# Tuning a minibinder against TsaE

The target was the bacterial tRNA threonylcarbamoyladenosine biosynthesis protein TsaE.

Target sequence: MQKYISRSEDETKAIAAKLAEVSQSNIFALTGNLGTGKTIFAQGFARGLGIKDKIISPTFVLIRQHSIPDTSKVFYHIDLYRPENFNHLGLGEILSDKNSVVLIEWAEKIENILPKHTIKINITKESSYSRLISISKGPTI

Starting binder sequence: MEYVETETIKVGDIVVKVLFTKDKKIAKFEFVLDGKVEVATIGYVESKEEALELVKEFIEELLQ

Predicted complex (target, then binder):
Amino acid sequence: MQKYISRSEDETKAIAAKLAEVSQSNIFALTGNLGTGKTIFAQGFARGLGIKDKIISPTFVLIRQHSIPDTSKVFYHIDLYRPENFNHLGLGEILSDKNSVVLIEWAEKIENILPKHTIKINITKESSYSRLISISKGPTI
Amino acid sequence: MEYVETETIKVGDIVVKVLFTKDKKIAKFEFVLDGKVEVATIGYVESKEEALELVKEFIEELLQ
Repeated sequence: MQKYISRSEDETKAIAAKLAEVSQSNIFALTGNLGTGKTIFAQGFARGLGIKDKIISPTFVLIRQHSIPDTSKVFYHIDLYRPENFNHLGLGEILSDKNSVVLIEWAEKIENILPKHTIKINITKESSYSRLISISKGPTI
Repeated sequence: MEYVETETIKVGDIVVKVLFTKDKKIAKFEFVLDGKVEVATIGYVESKEEALELVKEFIEELLQ
């Protein structure tokens, strides 16, 4: 497990971008309470993939797809805050697609279908302006 | 996932194609912004009308 202290939104974005640039995994499970900066993390992560699209995450949007520049890969940004039933969302197909990079907010809701190679990211509030970002491998959250 | 119905709406200058599942609980929507196709999925809506309002709200936020 790797642990990082982030003292600003820019630092959270930088940690996320580095992870997106260097990781050999394609599935990323993001956990943390409301207001801990998961969407800020997602913005940095997408930037690390070279994506210039505006990243917003209203809770009613469950899945966004972005083309990853200079590749044939797709970035899936998934937010499971609202749903209580996942059967009709195509998550199994997305998680099995080797031509994709997947970042899932509220991923604890689907722990039972996460692949073993999933990278787990937990964000907790350490103070009003700092966050603890913990990164580890495995499906257990 | 099978999409069986299509609607087209306009939000400002953006034309949005919205596809619905048979039970109307899941909608996928597609639009072009800055020459690039955008795709998103919304779910757990109670009606087609609710889904279309949420699509409009998302596009308006994206354009801010």

Every structure and outcome here was predicted by computer, and none was measured.

## The binder's pairing strand and nearby loops

The first mutant combined M1E, I42W and Y44H. In the starting binder, M1 lay against target H88 and L89, and I42, in the fourth strand, against target F60 and V61. Binder Y44 touched target L62 and P83 and hydrogen-bonded to the backbone of target N85.

Predicted binding was far weaker, and the starting design was kept. The mutant could not be placed reliably on the target, so no contacts were available to show which mutation was responsible.

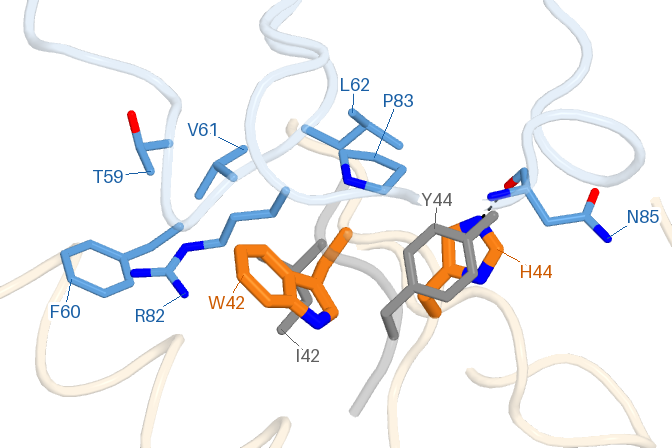
Y44H and I42W near target F60, V61, L62, P83 and N85, with old side chains in gray, new ones in orange and target residues in blue. Only one of the repeated predictions is pictured each time, with dashes for its possible hydrogen bonds; the text goes by what most predictions agree on, which may be fewer bonds.

Next came K36R and V39I, both in the fourth strand. Binder K36 formed a salt bridge with target D53, while V39 rested against target Q65 and paired with it backbone to backbone.

The modelled interface improved, making this the best design so far. Both new residues kept those interactions, and binder E38 gained contact with target D53. The slightly larger side chains may have fitted more closely without changing the chemistry, though neither was tested alone.

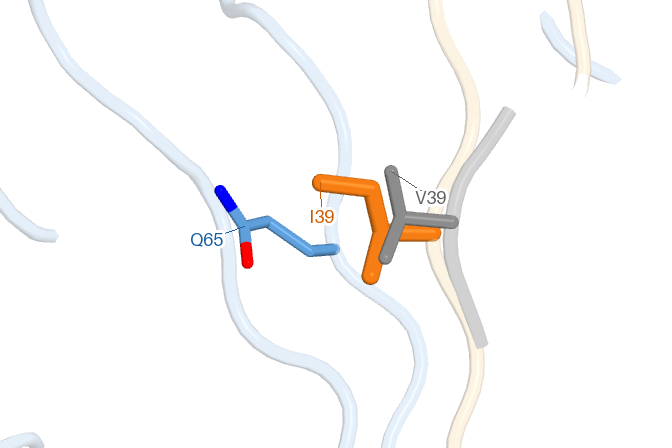
V39I beside target Q65.

## The helix against the target's loop

F58G changed a binder helix residue whose ring nestled among target I56, P58, F60, V61 and R64.

The mutation was predicted to be severely damaging and was discarded. Glycine only grazed target P58, and binder E61 shifted from target K54 and I56 to P58. New contacts elsewhere, including binder F29 with target V61, did not compensate. Removing the ring probably emptied a largely hydrophobic site, and glycine may also have loosened the helix.

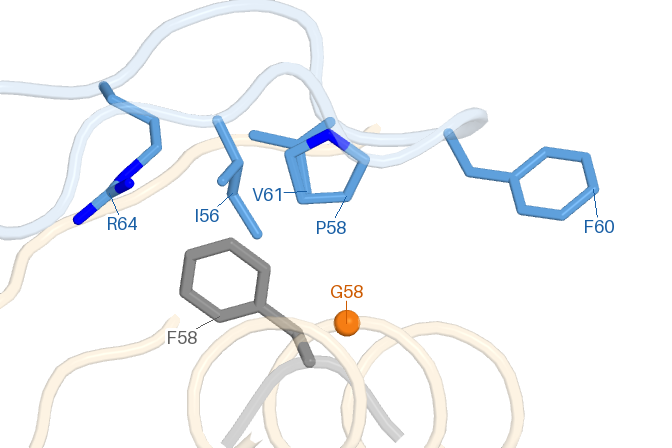
F58G among target I56, P58, F60, V61 and R64.

Another mutant paired G43A with L62Q. Binder G43, in a loop, made only glancing contact with target F60 and L62. The binder's own L62, in the helix, leaned on target K54 and I56.

This pair underperformed badly in silico. A43 gained backbone hydrogen bonding with target F60 and touched target L62, which binder Y44 no longer reached. Binder Q62 hardly engaged the target. Losing leucine's nonpolar contact was a plausible cause, but the alanine could have contributed.

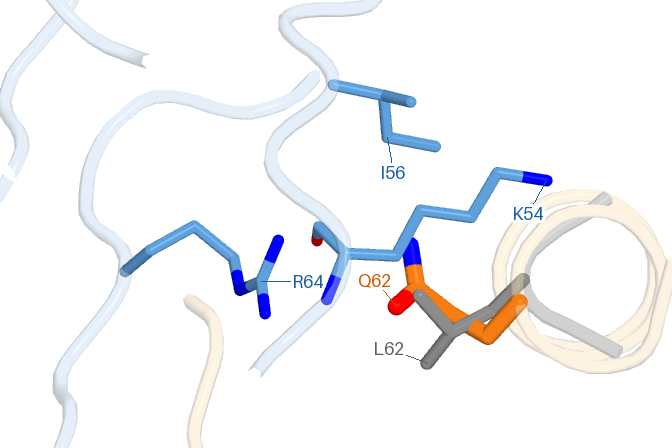
Binder L62Q near target K54, I56 and R64.

## The strand beside target D53, R64 and Q65

R36K, E38Q and I42A were made together. Binder R36 formed a salt bridge with target D53. E38 formed one with target R64 but also sat against the negatively charged D53, and I42 covered target F60 and V61.

Predicted binding was essentially unchanged, and the mutant was not adopted. K36 kept its salt bridge, Q38 hydrogen-bonded to target R64, and A42 gave up most of isoleucine's contact. Binder A40 and L62 also settled against target R64. Such a result could mean either harmless mutations or opposing effects that cancelled.

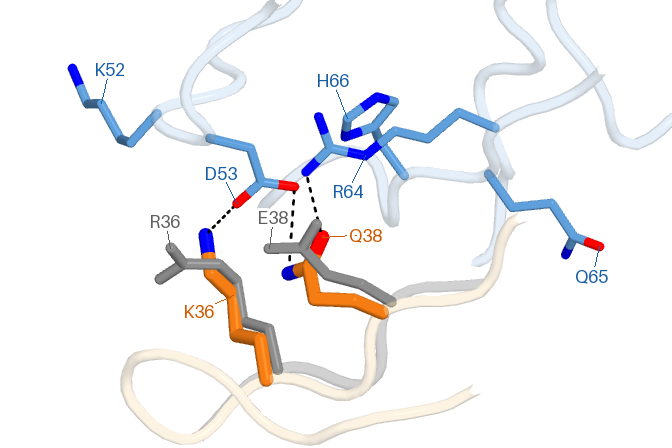
E38Q and R36K near target K52, D53 and R64.

E38Q was then tried alone, replacing the glutamate that lay between target D53 and R64.

It was predicted to be helpful and was carried forward. Q38 hydrogen-bonded to both target residues. A neutral amide can donate and accept hydrogen bonds, so it probably relieved the repulsion from the aspartate while still engaging the arginine. In hindsight, R36K, I42A or both had likely masked this benefit in the previous mutant.

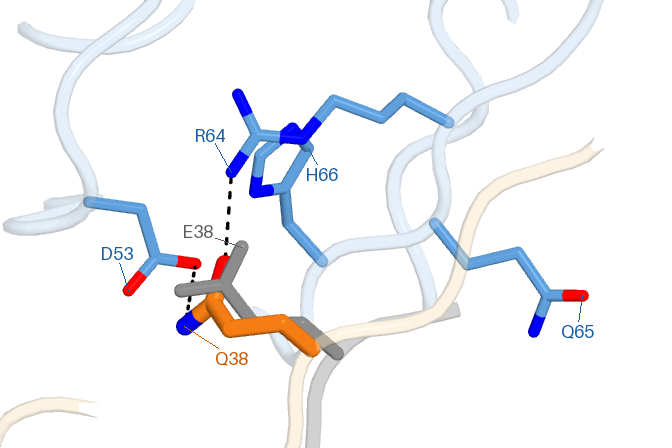
E38Q with target D53 and R64.

I39N and E57Y altered the strand and the helix at once. Binder I39 lay along target Q65, sharing backbone hydrogen bonding, and E57 touched target F60.

The modelled interface deteriorated. Both new residues retained the same partners, so the contacts did not explain the loss. Asparagine suits a strand less well than isoleucine does, which may have mattered, but the tyrosine could not be ruled out.

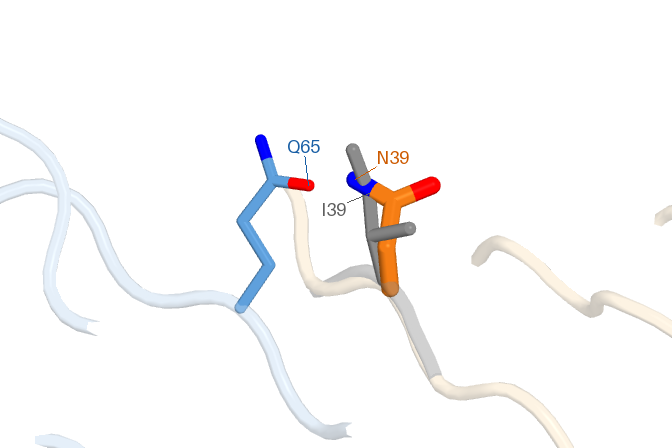
I39N beside target Q65.

## Around target F60, V61 and L62

A40D was combined with Y44M. Binder A40 sat against target R64. Y44 now contacted target L62, P83 and L89, besides hydrogen-bonding to the backbone of target N85.

Together they were predicted to be very harmful. D40 made a salt bridge with target R64, but M44 kept only target P83, and binder E57 left target F60. Methionine lacks tyrosine's broad ring and hydroxyl, while aspartate is costly to bury and a poor strand former. Either drawback might have outweighed the new charge pair.

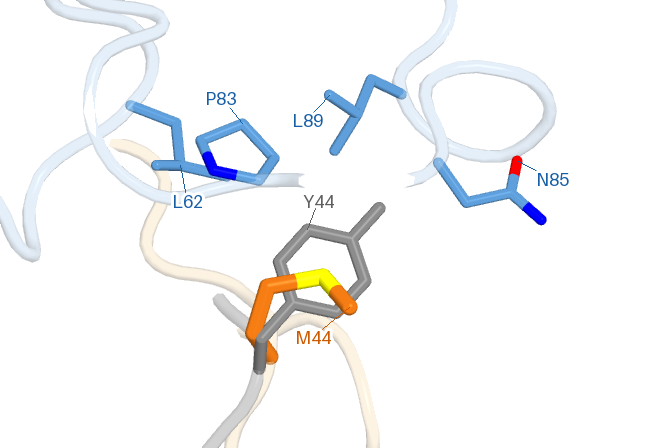
Y44M near target L62, P83, N85 and L89.

The single mutation I42W enlarged the binder side chain that rested on target F60 and V61.

Predicted binding was weaker. Tryptophan held on to target F60 but not V61. Its neighbours suffered too, as binder T41 lost its packing against target I63 and Y44 parted from target L62 and L89. The bulky ring seemed to keep this stretch from seating closely.

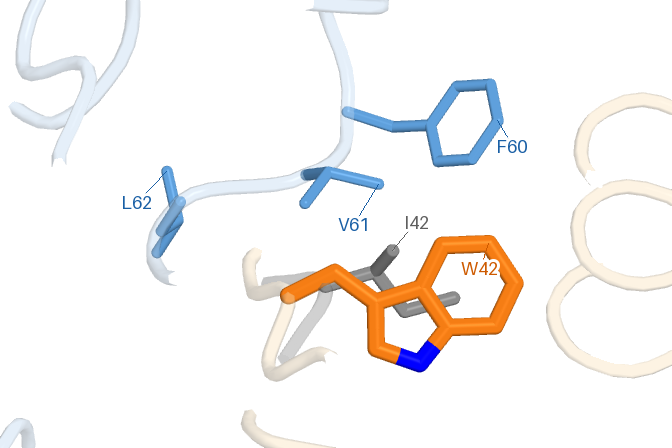
I42W beside target F60, V61 and L62.

A triple mutant carried I42Y, F58M and E61I. Binder I42 touched target F60 and V61, which F58 also contacted along with target I56, P58 and R64. E61 lay on target I56 and hydrogen-bonded through its backbone to target K54.

In silico, it underperformed the best design so far. Y42 and I61 preserved their positions' contacts, whereas M58 merely skimmed target I56, V61 and R64. Binder Y44 and E57 also lost contacts. The missing phenyl ring was a likely contributor, although this mutant did not isolate it.

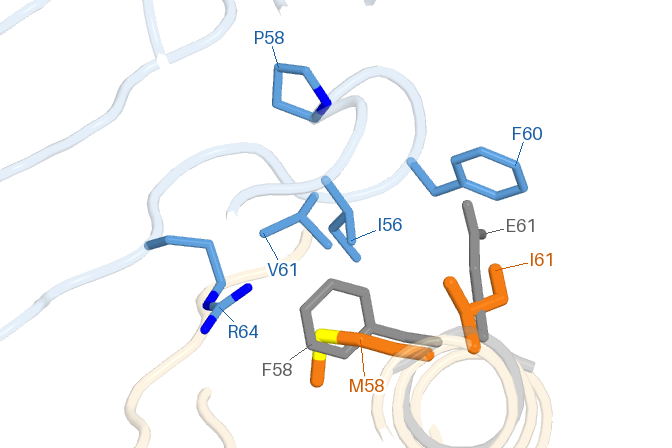
F58M and E61I near target I56, P58, F60, V61 and R64.

## The target's K52 to I56 loop and adjacent strand

L62P replaced the binder leucine that met target K54 and I56 near the end of the helix.

The modelled interface deteriorated sharply. Proline found no lasting partner, binder E57 lost target F60, and binder E61 lost target I56. Because proline lacks the backbone amide hydrogen that a helix uses, it probably distorted this turn as well as removing leucine's contacts.

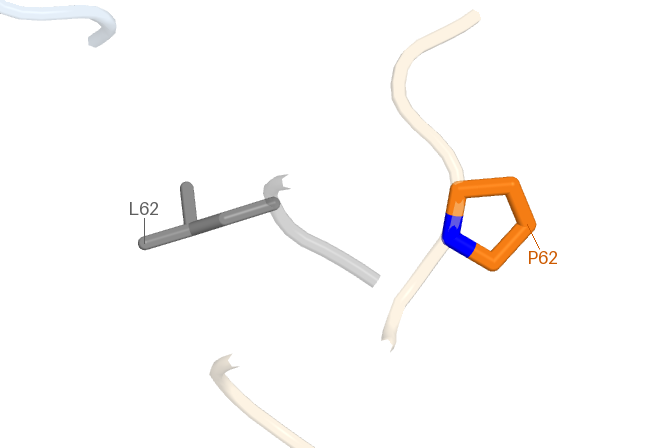
Binder L62P, with the previous binder superimposed on the mutant's pose.

R36A and Q64Y both faced the same target loop. Binder R36 lay against target K52 and paired its charge with target D53, while the backbone of Q64 hydrogen-bonded to target K54.

The combination was predicted to be harmful. A36 scarcely reached target D53, and Y64 only brushed target K54. Binder Q38 also lost its hydrogen bond to target D53, and Y44 its contact with target L89. Either mutation could have loosened the hold on this charged loop.

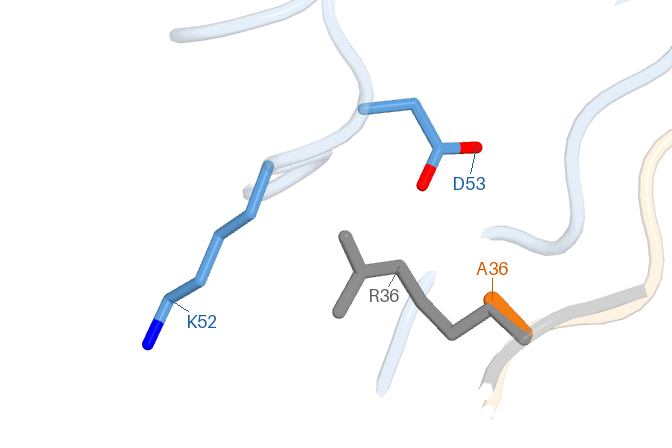
R36A near target K52 and D53.

I39T and A40K changed adjacent strand positions. Binder I39 paired with target Q65, and A40 touched target R64.

Predicted binding was much weaker, and no dependable arrangement of the complex emerged. A long, positive lysine beside target R64 could have brought crowding and repulsion, but its effect could not be separated from that of the threonine.

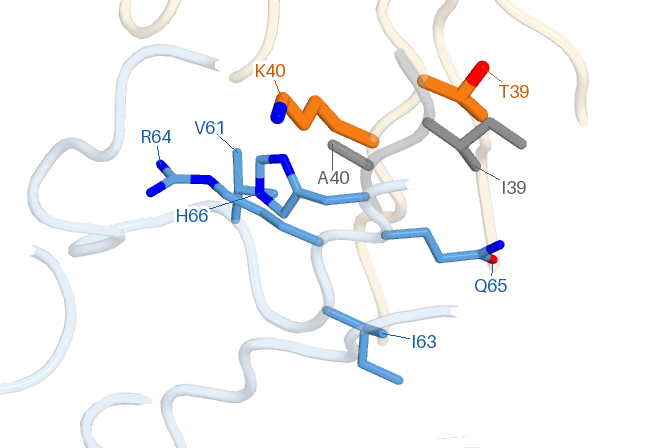
A40K and I39T near target V61, I63, R64 and Q65.

## The helix over target P58, F60 and V61

F58E put an acid in place of the binder ring that contacted target I56, P58, F60, V61 and R64.

This mutant underperformed in silico. E58 formed a salt bridge with target R64, hydrogen-bonded to target T59 and still touched target V61. However, it lost the ring's other partners, and binder Q38 lost its hydrogen bonds to target D53 and R64. The new polar interactions apparently did not repay those losses.

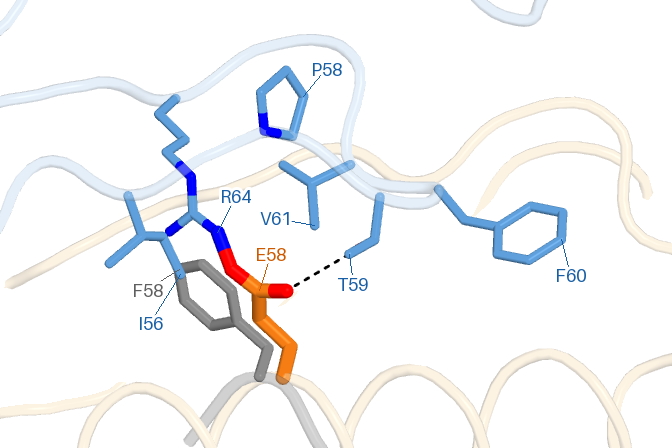
F58E among target I56, P58, T59, F60, V61 and R64.

F58Q replaced the same ring, in the same mostly nonpolar surroundings, with a neutral amide.

The prediction was that it would be highly damaging. Q58 touched target V61 and hydrogen-bonded to target R64. Binder Q38 again lost its hydrogen bonds, and I42 lost target F60. Glutamate's salt bridge had perhaps softened the loss of the ring in a way that glutamine could not.

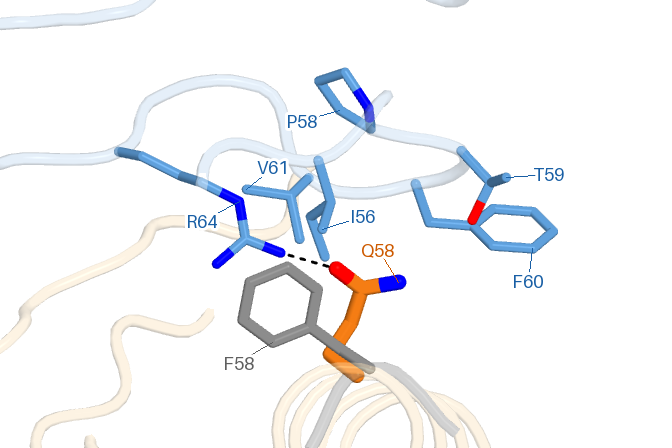
F58Q among target I56, P58, T59, F60, V61 and R64.

T41I, L54W and E61L were introduced together. Binder T41 paired its backbone with target L62 and I63 and rested against the latter. L54 touched target F60, while E61 lay on target I56 with its backbone hydrogen-bonded to target K54.

Predicted binding was stronger, and all three mutations entered the best design so far. I41 preserved the strand pairing, W54 reached target R82 as well as F60, and L61 traded the glutamate's contacts for target P58. Binder G43 gained backbone hydrogen bonding with target F60. More nonpolar surface probably suited this region, and tryptophan can stack against arginine, but no single mutation could be credited.

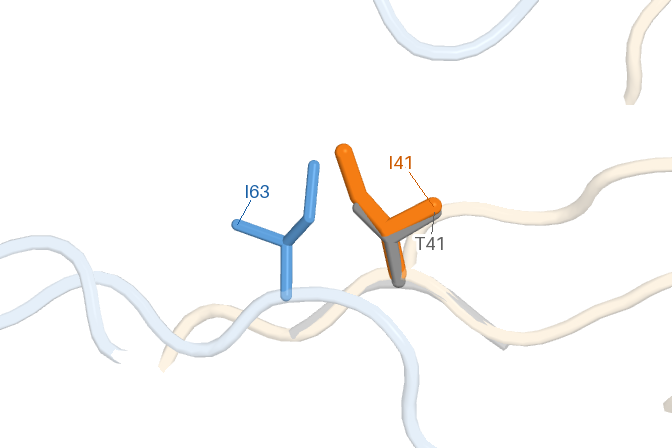
T41I beside target I63.

## Along the paired strands

M1N, A40W and I41K made up another mutant. Binder M1 lay against target H88 and L89, and A40 now only lightly touched target V61, I63 and R64. I41 paired with target L62 and I63.

The modelled interface deteriorated greatly. N1 had no stable partner, although W40 pressed against target V61 and R64 and K41 added a hydrogen bond to the backbone of target L89. Binder G43 lost its hydrogen bond to target F60, E57 lost contact with that residue, and L61 left target P58. The larger strand residues may have displaced the binder, and losing methionine may have added to the cost.

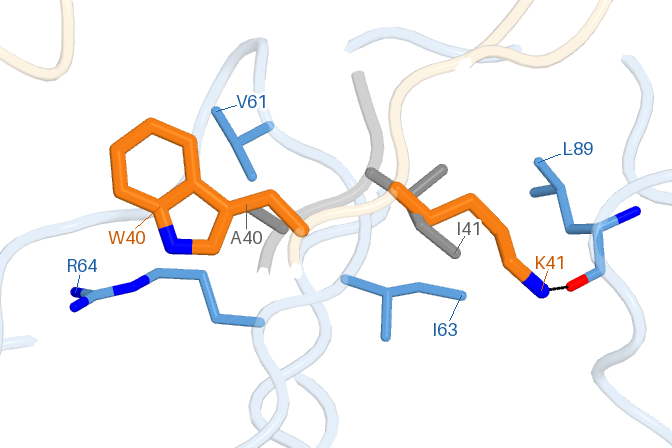
I41K and A40W near target V61, I63, R64 and L89.

Q38V exchanged the binder glutamine that hydrogen-bonded to target D53 and R64 for a short, nonpolar residue.

It was predicted to be severely harmful, and the binder's position became too uncertain to assign contacts. Valine's side chain cannot form hydrogen bonds, so it probably left both charged target residues without their shared partner.

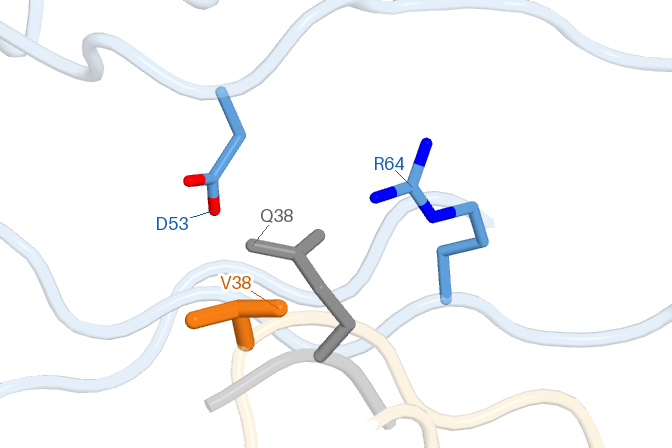
Q38V near target D53 and R64, with the mutant superimposed on the earlier design's pose.

## The whole interface

The best design overall carried K36R, E38Q, V39I, T41I, L54W and E61L. It far outperformed the starting binder in silico, and its interface was predicted with confidence.

Final binder sequence: MEYVETETIKVGDIVVKVLFTKDKKIAKFEFVLDGRVQIAIIGYVESKEEALEWVKEFIELLLQ

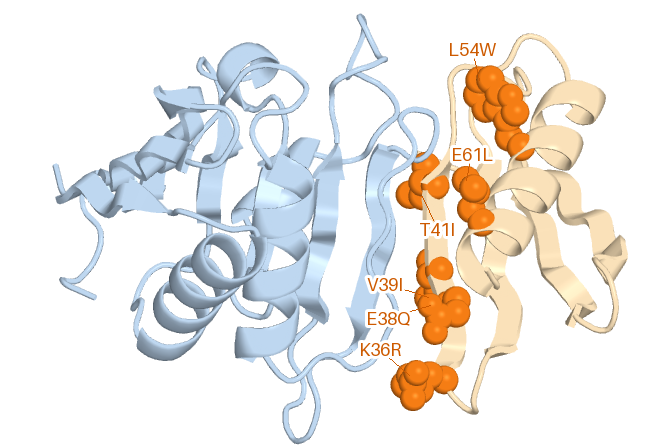
The final complex, with the target in pale blue, the binder in pale orange and side chains that differ from the start as orange spheres.

The predictions favored a binder strand paired with target L62, I63 and Q65, with isoleucines at binder positions 39, 41 and 42. At its polar end, they favored a positive residue at 36 for target D53, and glutamine at 38, over glutamate or valine, to bridge target D53 and R64.

On the binder helix, phenylalanine at 58 was preferred to every replacement tried. The best design surrounded it with nonpolar W54, L61 and L62, facing target F60, P58 and I56. Binder M1 and Y44 covered the target loop from P83 to L89, though they were only ever changed in combination.

The predictions argued against tryptophan at binder position 42 and proline at 62 and, less directly, against charged or bulky residues at 40. New salt bridges to target R64 did not rescue mutants that gave up aromatic packing.